# Mutations in a minibinder designed against Mini-ribonuclease 3

The target is Mini-ribonuclease 3 from Cyanophyceae: MTLSDTQLRSLSPLALAYIGDAVYELFVRSCYLVPPQRVQAYHRQVVSQVRAEQQAHYLELLRPHLTQAEEEITRRGRNAAPKRRQRAQPADYQQATALEALMGYLYLTDSQRLVEVLSYLPLNEEAP

The starting design is a 66-residue minibinder: GEEDDEEDENETEAQFRRRRFRKHARNLAGLMEFMAENGGNMSPELKMKIMEAMAIHMYLMAVLAQ

Predicted complex (target, then binder):
């Protein structure tokens, strides 16, 4: 059974982002479990992928692949990001929230699409 | 807190772990509040998926606390 349009509309972009934050980090950590690595190497890879600058870059990479509905979710996520100034790159935090909202949205609505979208991310490449 | 979400380009692994731990804790609390306010109008399927996300936050907090 899928979510109704009414139920989806009742979910705030922040609630979606809260969900997506968990989903994204779990995915990242799962990707680095094999092959087994030294703990420090594993941690460095996770740190590099779970930062606002990297997540903002990933959203840019995803844009050509997104449907109109997915683009709307990213706009809502960006607009819902905390309005207080942040020490570094405020745009990166807004875009990271947008990515998280997208992940949360897809987690709730279409797990096959979630996996497809995540497959576009170059997690095996070094962070910039 | 705002300071808890701030990334530092030079943060240590320990600082990263604390920052992520606190972020997951706040997101978990946000989802708990959302469920308390809206759960009565949710289908069982939607409730279960949100509870799964909450469980992931708790798991990640446990990982980060080590």
């Amino acid at each position: 059974m899928t979510l109704s349009d009414t139920q989806l509309r009742s979910l705030s972009p922040l609630a979606l982002a809260y969900i997506g934050d968990a989903v994204y980090e779990l995915f990242v950590r799962s990707c680095y479990l094999v092959p087994p690595q030294r703990v420090q190497a594993y941690h460095r890879q996770v740190v590099s992928q779970v930062r606002a600058e990297q997540q903002a870059h990933y959203l840019e990479l995803l844009r050509p692949h997104l449907t109109q509905a997915e683009e709307e979710i990213t706009r809502r996520g960006r607009n819902a990001a905390p309005k207080r100034r942040q020490r570094a790159q405020p745009a990166d935090y807004q875009q990271a929230t947008a990515l998280e909202a997208l992940m949360g949205y897809l987690y709730l609505t279409d797990s096959q699409r979630l996996v497809e979208v995540l497959s576009y991310l170059p997690l095996n490449e070094e962070a910039p | 807190g705002e300071e808890d979400d701030e990334e530092d380009e030079n943060e240590t692994e320990a600082q990263f772990r604390r920052r992520r731990f606190r972020k997951h804790a706040r997101n978990l609390a946000g989802l708990m509040e959302f469920m308390a306010e809206n759960g009565g109008n949710m289908s069982p399927e939607l409730k279960m998926k949100i509870m799964e996300a909450m469980a992931i936050h708790m798991y990640l907090m446990a990982v980060l606390a080590q």

The site is largely helical. Target L11, A15, Y18, I19, A22, L26, Y107 and L108 form a mostly nonpolar surface bordered by acidic D21 and E25. The binder lays two helices along it, and its first helix also reaches target H43, V47 and V50. Its acidic N-terminal loop lies near target R51 and R87.

All structures and binding changes here are computed predictions, and none is confirmed by measurement. Each variant is compared with its parent, the best design up to that point.

## G30A

Binder G30, in the first helix, only grazes target Y18. Relative to the parent, G30A is predicted to favor complex formation, and it is carried forward. The new methyl group rests on Y18, and binder F16 gains contact with target V50. Alanine probably fills a small gap while stabilizing the helix.

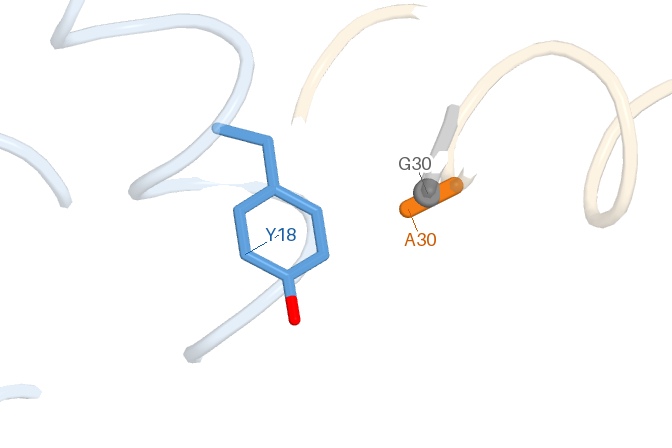
G30A beside target Y18, with the old side chain gray, the new one orange and target residues blue. Only one of the repeated predictions is pictured each time, with dashes for its possible hydrogen bonds; a bond that most other predictions lack is treated as absent in the text.

## F16R, R20L, I56V and L60F

In the first helix, F16 lies on target V47 and V50, and R20 forms salt bridges with target D21 and E25. In the second, I56 contacts target A22 and L26, and L60 contacts A22 and E25. For this variant, predicted association is strongly disfavored, and the parent stays. No reliable bound structure emerges. Lost charge pairing and disturbed packing are both plausible causes, but the mutations cannot be separated.

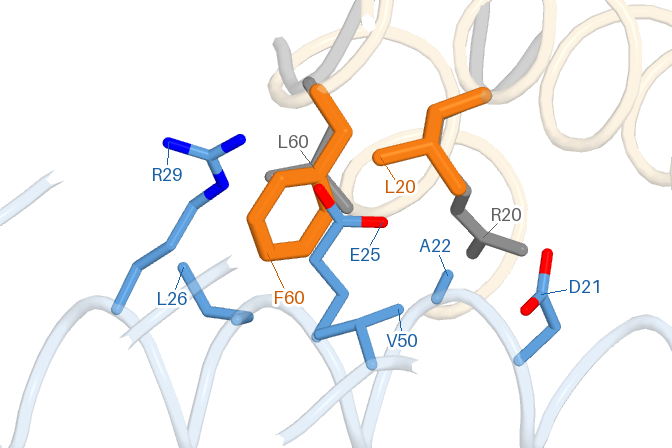
L60F and R20L laid onto the parent's pose, near target D21, A22, E25, L26, R29 and V50.

## E11Q

Binder E11, in the loop, forms a salt bridge with target R51. The E11Q variant is predicted to bind far worse and is dropped. Its position on the target becomes uncertain. Glutamine keeps the size but removes the charge, suggesting that an acid matters here, although no dependable structure shows why.

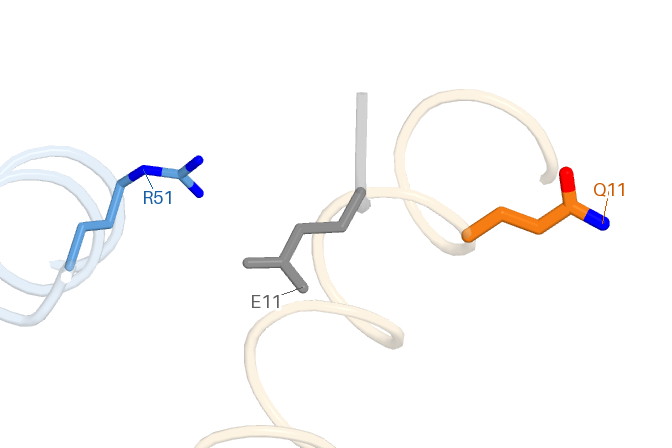
E11Q laid onto the parent's pose, beside target R51.

## A53L

Binder A53, in the second helix, sits against target I19. A53L is a large downgrade to predicted binding and is discarded. The complex cannot be modelled with confidence. Leucine is probably too bulky for a place where the helix closely approaches the target.

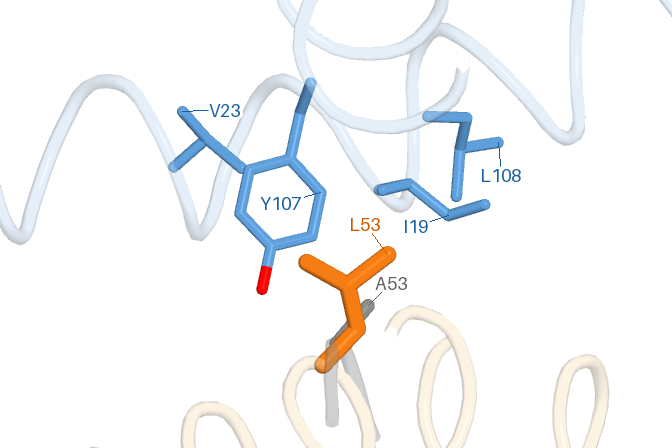
A53L among target I19, V23, Y107 and L108.

## E13Y

Binder E13, early in the first helix, touches and hydrogen-bonds to target H43. E13Y is expected to strengthen binding, and this variant becomes the parent. Tyrosine lies against target H43 and V47 and hydrogen-bonds to R29, while binder E7 loses its salt bridge with target R51. The ring probably helps by covering nonpolar surface while keeping a polar tip.

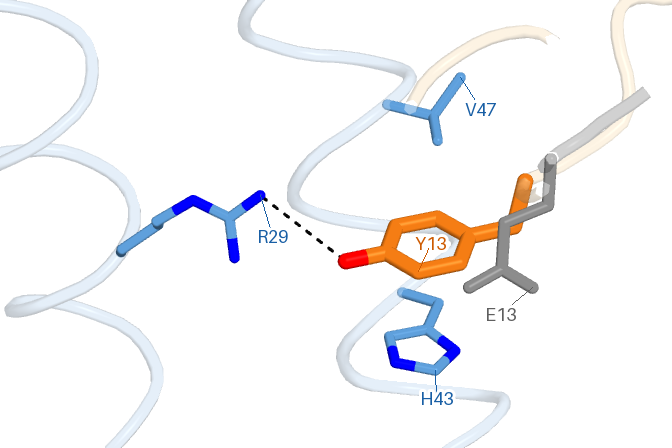
E13Y with target R29, H43 and V47.

## E2D, E7D, H24L and H57L

In the loop, E2 brushes target R85, and E7 contacts target R51, A52 and Y93. H24, in the first helix, touches target D21 and hydrogen-bonds to E25. H57, in the second, touches target A22 and hydrogen-bonds to the Y18 backbone. After these mutations, the binder is predicted to hold on more loosely, so the parent remains. D7 keeps its backbone-mediated bonds, but both histidine hydrogen bonds disappear, as does the bridge from binder E11 to target R51. These polar losses may contribute, though none is isolated.

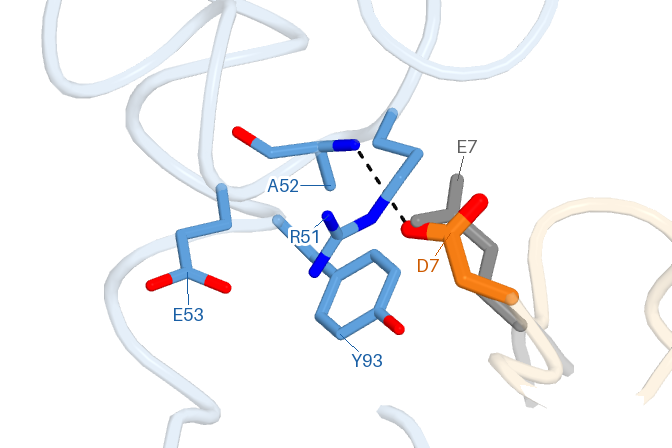
E7D near target R51, A52, E53 and Y93.

## K23R

Binder K23, in the first helix, makes marginal contact with target D21. In the prediction, K23R strongly disfavors complex formation, and it is not kept. Arginine forms salt bridges with target D21 and E100, while binder Y13 loses its bond to target R29. These contacts do not explain so large a drop.

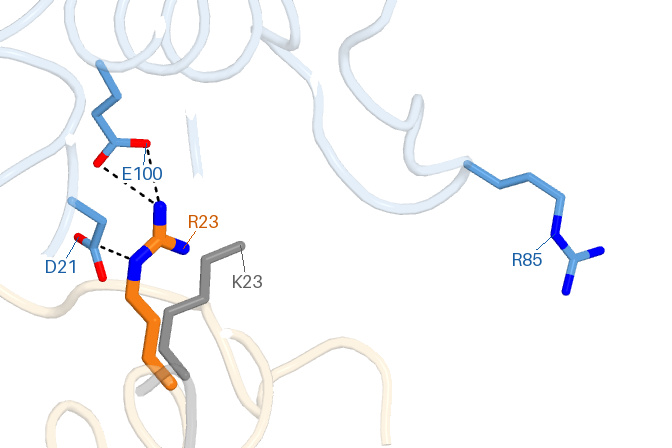
K23R with target D21, R85 and E100.

## E2I, N27I, E52W and A53F

Loop residue E2 skims target R85. N27, in the first helix, rests on target Y18 and hydrogen-bonds to D21. In the second helix, E52 hydrogen-bonds to target Y107, and A53 meets target I19. Computed association is heavily disfavored, leaving the parent in place. No trustworthy binding mode is found. Crowding at position 53 would agree with A53L, but the other mutations may share the blame.

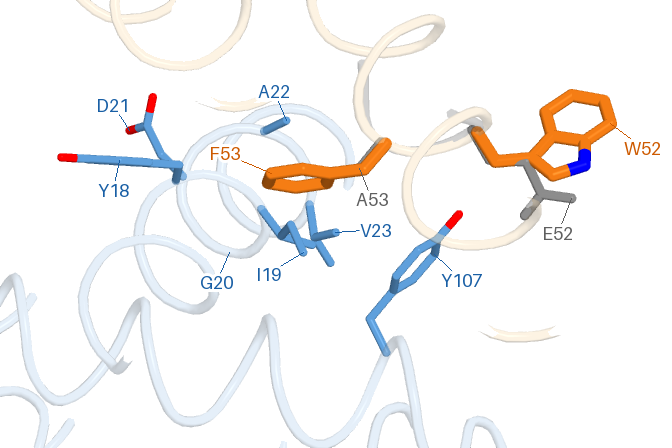
A53F and E52W laid onto the parent's pose, near target Y18, I19, A22, V23 and Y107.

## D4E, E9P, A55M and H57I

Loop residue D4 and second-helix residue A55 have no persistent target contact, and loop residue E9 grazes target R51. H57 touches target A22 and bonds to the Y18 backbone. This variant is predicted to bind better, and all four mutations are carried forward.

E4 and M55 remain clear of the target, while P9 and I57 touch it only lightly. Elsewhere, binder K23 now forms salt bridges with target D21 and E100, and binder H24 reaches target A22. The benefit may be indirect, perhaps from a stiffer loop or better-seated helices, and no single mutation can be credited.

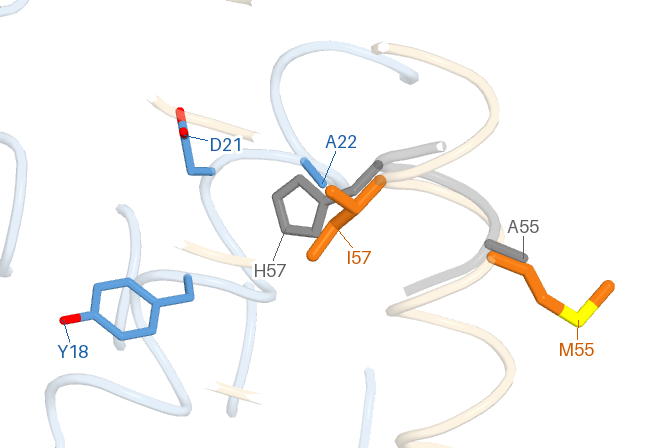
H57I and A55M, with target Y18, D21 and A22.

## N27L

Binder N27 lies on target Y18 and hydrogen-bonds to D21. N27L amounts to a severe downgrade in predicted binding and is set aside. Leucine still contacts Y18 but cannot bond to D21, and binder E7 and D8 lose contacts with target Y93 and R51, respectively. Placing a nonpolar group beside the carboxylate is probably costly, which also fits the variant containing N27I.

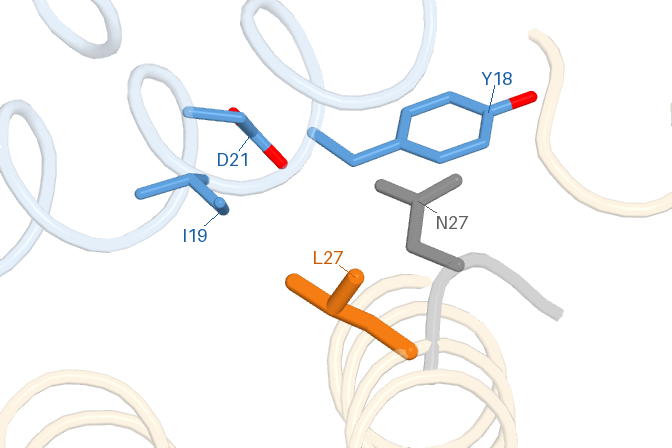
N27L near target Y18, I19 and D21.

## R19K, L31F, F34M and E52D

In the first helix, R19 sits near the like-charged target R51, L31 covers target A15, Y18 and I19, and F34 covers S10, L11 and A15. E52, in the second, bonds to target Y107. These mutations are expected to weaken binding greatly, and the parent stands. K19 makes no lasting contact, F31 loses target A15, M34 retains only L11, and D52 scarcely reaches Y107. Binder N27 and A30 also lose contacts. A poorer fit across the nonpolar patch is a likely contributor.

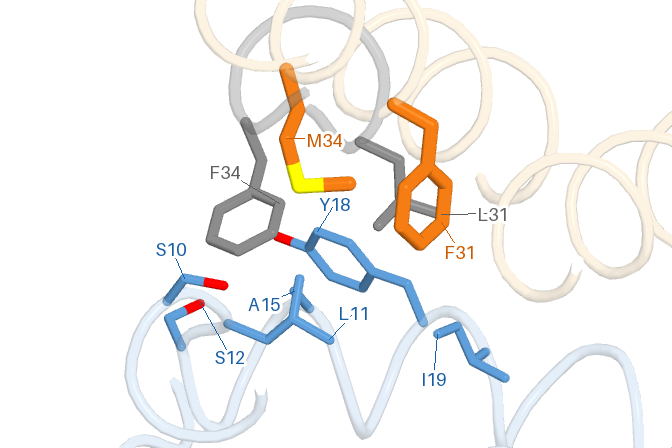
L31F and F34M over target S10, L11, S12, A15, Y18 and I19.

## E7T

Loop residue E7 contacts target R51, A52 and Y93, with hydrogen bonds to the last two. After E7T, the modelled binder holds on about as tightly as the parent, which is retained. Threonine touches target E53 instead, and binder R19 bonds to the target V50 backbone. The bridge from binder E11 to target R51 vanishes without evident cost. The loop thus seems able to rearrange, and loss of that bridge alone may not explain E11Q.

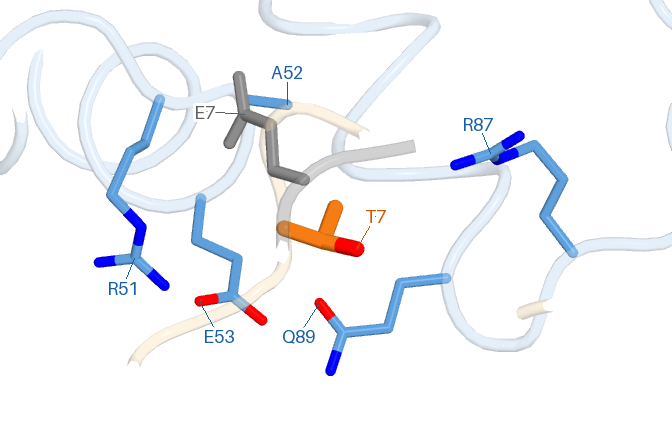
E7T with the parent laid onto the new pose, near target R51, A52, E53, R87 and Q89.

## E7R, F16Y, L31I and L64H

E7 lies against target R51, A52 and Y93. In the first helix, F16 covers target V46, V47 and V50, and L31 covers A15, Y18 and I19. L64, ending the second helix, brushes target E25 and R29. Together the mutations are predicted to disfavor complex formation sharply, and none is adopted. H64 bonds to target E25, but R7 faces the positive R51, Y16 loses V46, and I31 keeps only Y18. Repulsion and reduced packing could both contribute.

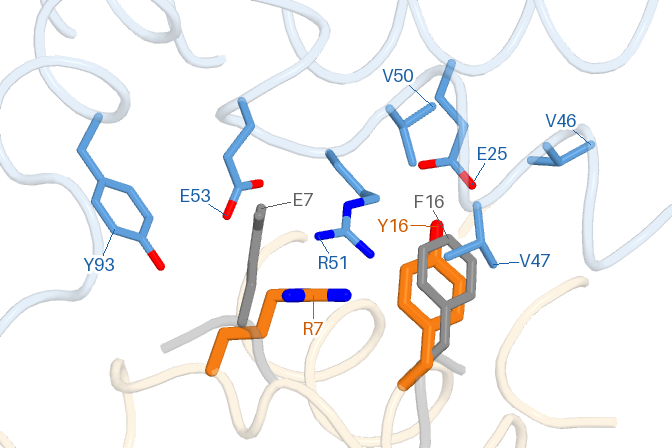
E7R and F16Y with target E25, V46, V47, V50, R51, E53 and Y93.

## Y59V

Binder Y59, in the second helix, leans on target L26. With Y59V, predicted association is on par with the parent, which stays. Valine no longer reaches the target consistently, so this contact appears to add little.

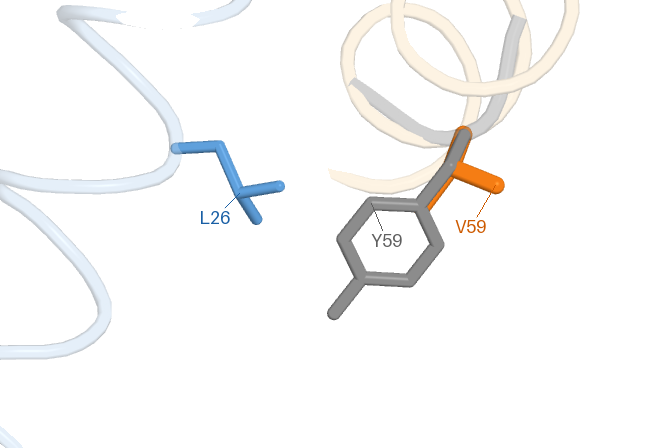
Y59V beside target L26.

## E2V, E6D, Y13F and I57L

In the loop, E2 has no stable target contact, and E6 touches target R87. Y13 lies on target H43 and V47 and bonds to R29, while I57 skims target Y18 and A22. The variant is predicted to bind worse and is not carried forward. V2 stays free, D6 pairs with target R84, and L57 contacts A22. F13 keeps its packing but lacks the hydroxyl for R29, and binder F16, R20 and H24 each lose a contact. The missing hydroxyl may matter, although both variants with leucine at 57 also fare worse.

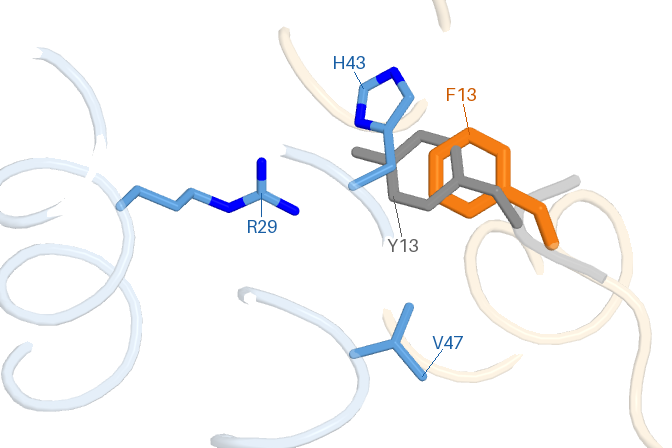
Y13F with target R29, H43 and V47.

## L46I

Binder L46, early in the second helix, contacts target L3 and L108. L46I is neutral for predicted binding, so the parent is kept. Isoleucine trades target L108 for M1, and binder K23 loses its bridge to target E100. This edge apparently accepts either aliphatic shape.

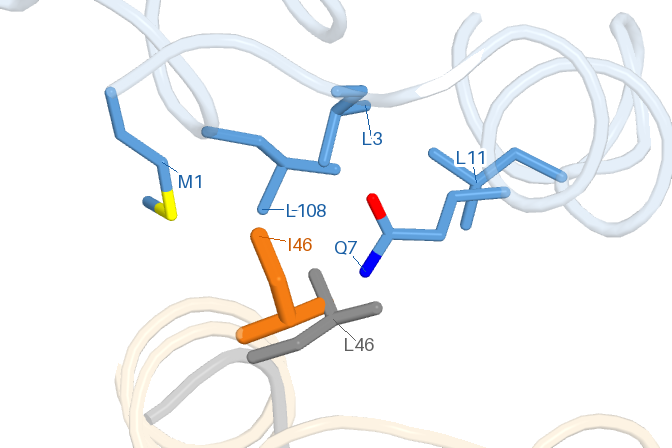
L46I among target M1, L3, Q7, L11 and L108.

## Y59F

Binder Y59 rests on target L26. Y59F is expected to leave binding essentially unchanged and does not replace the parent. Phenylalanine keeps the contact, so the hydroxyl seems dispensable, consistent with the tolerance of valine here.

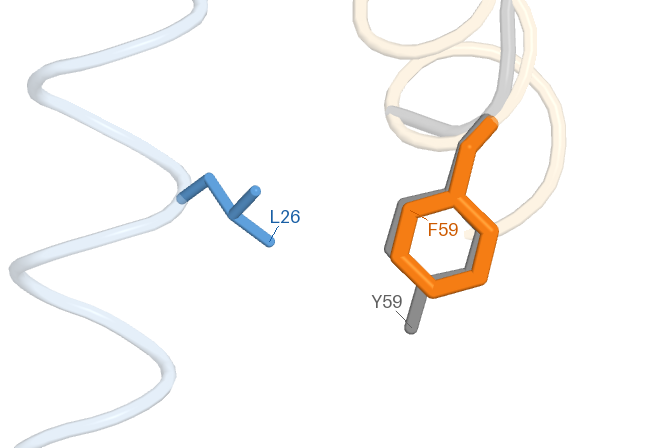
Y59F beside target L26.

## The resulting design

The best design overall carries D4E, E9P, E13Y, G30A, A55M and H57I. It is predicted to bind far better than the starting design, with a confidently modelled interface.

Its sequence is: GEEEDEEDPNETYAQFRRRRFRKHARNLAALMEFMAENGGNMSPELKMKIMEAMMIIMYLMAVLAQ

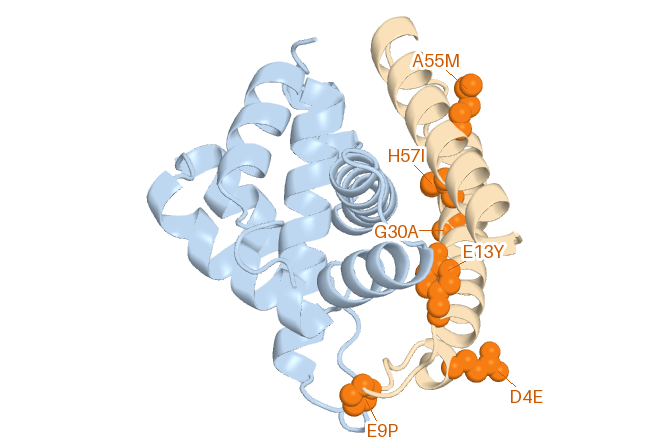
The final complex, with the target pale blue, the binder pale orange and side chains that differ from the start as orange spheres.

## What the target wants from a binder

The predictions favor close nonpolar packing with polar partners for the target's charges. Single mutations support alanine at binder position 30 against target Y18, alanine at 53 against target I19, and tyrosine at 13 over target H43 and V47. They also favor asparagine at 27 and lysine at 23 beside target D21, and glutamate at 11 near target R51.

Binder F16, L31, F34, I56 and L60 supply further nonpolar packing, R20 and H24 meet target D21 and E25, and E52 bonds to target Y107. These are changed only in combinations, so their individual importance is uncertain.

The predictions argue against bulk at binder position 53, an aliphatic side chain at 27, glutamine at 11 and arginine at 23, and more tentatively against a positive charge at 7. Threonine at 7, isoleucine at 46, and valine or phenylalanine at 59 are tolerated without predicted gain.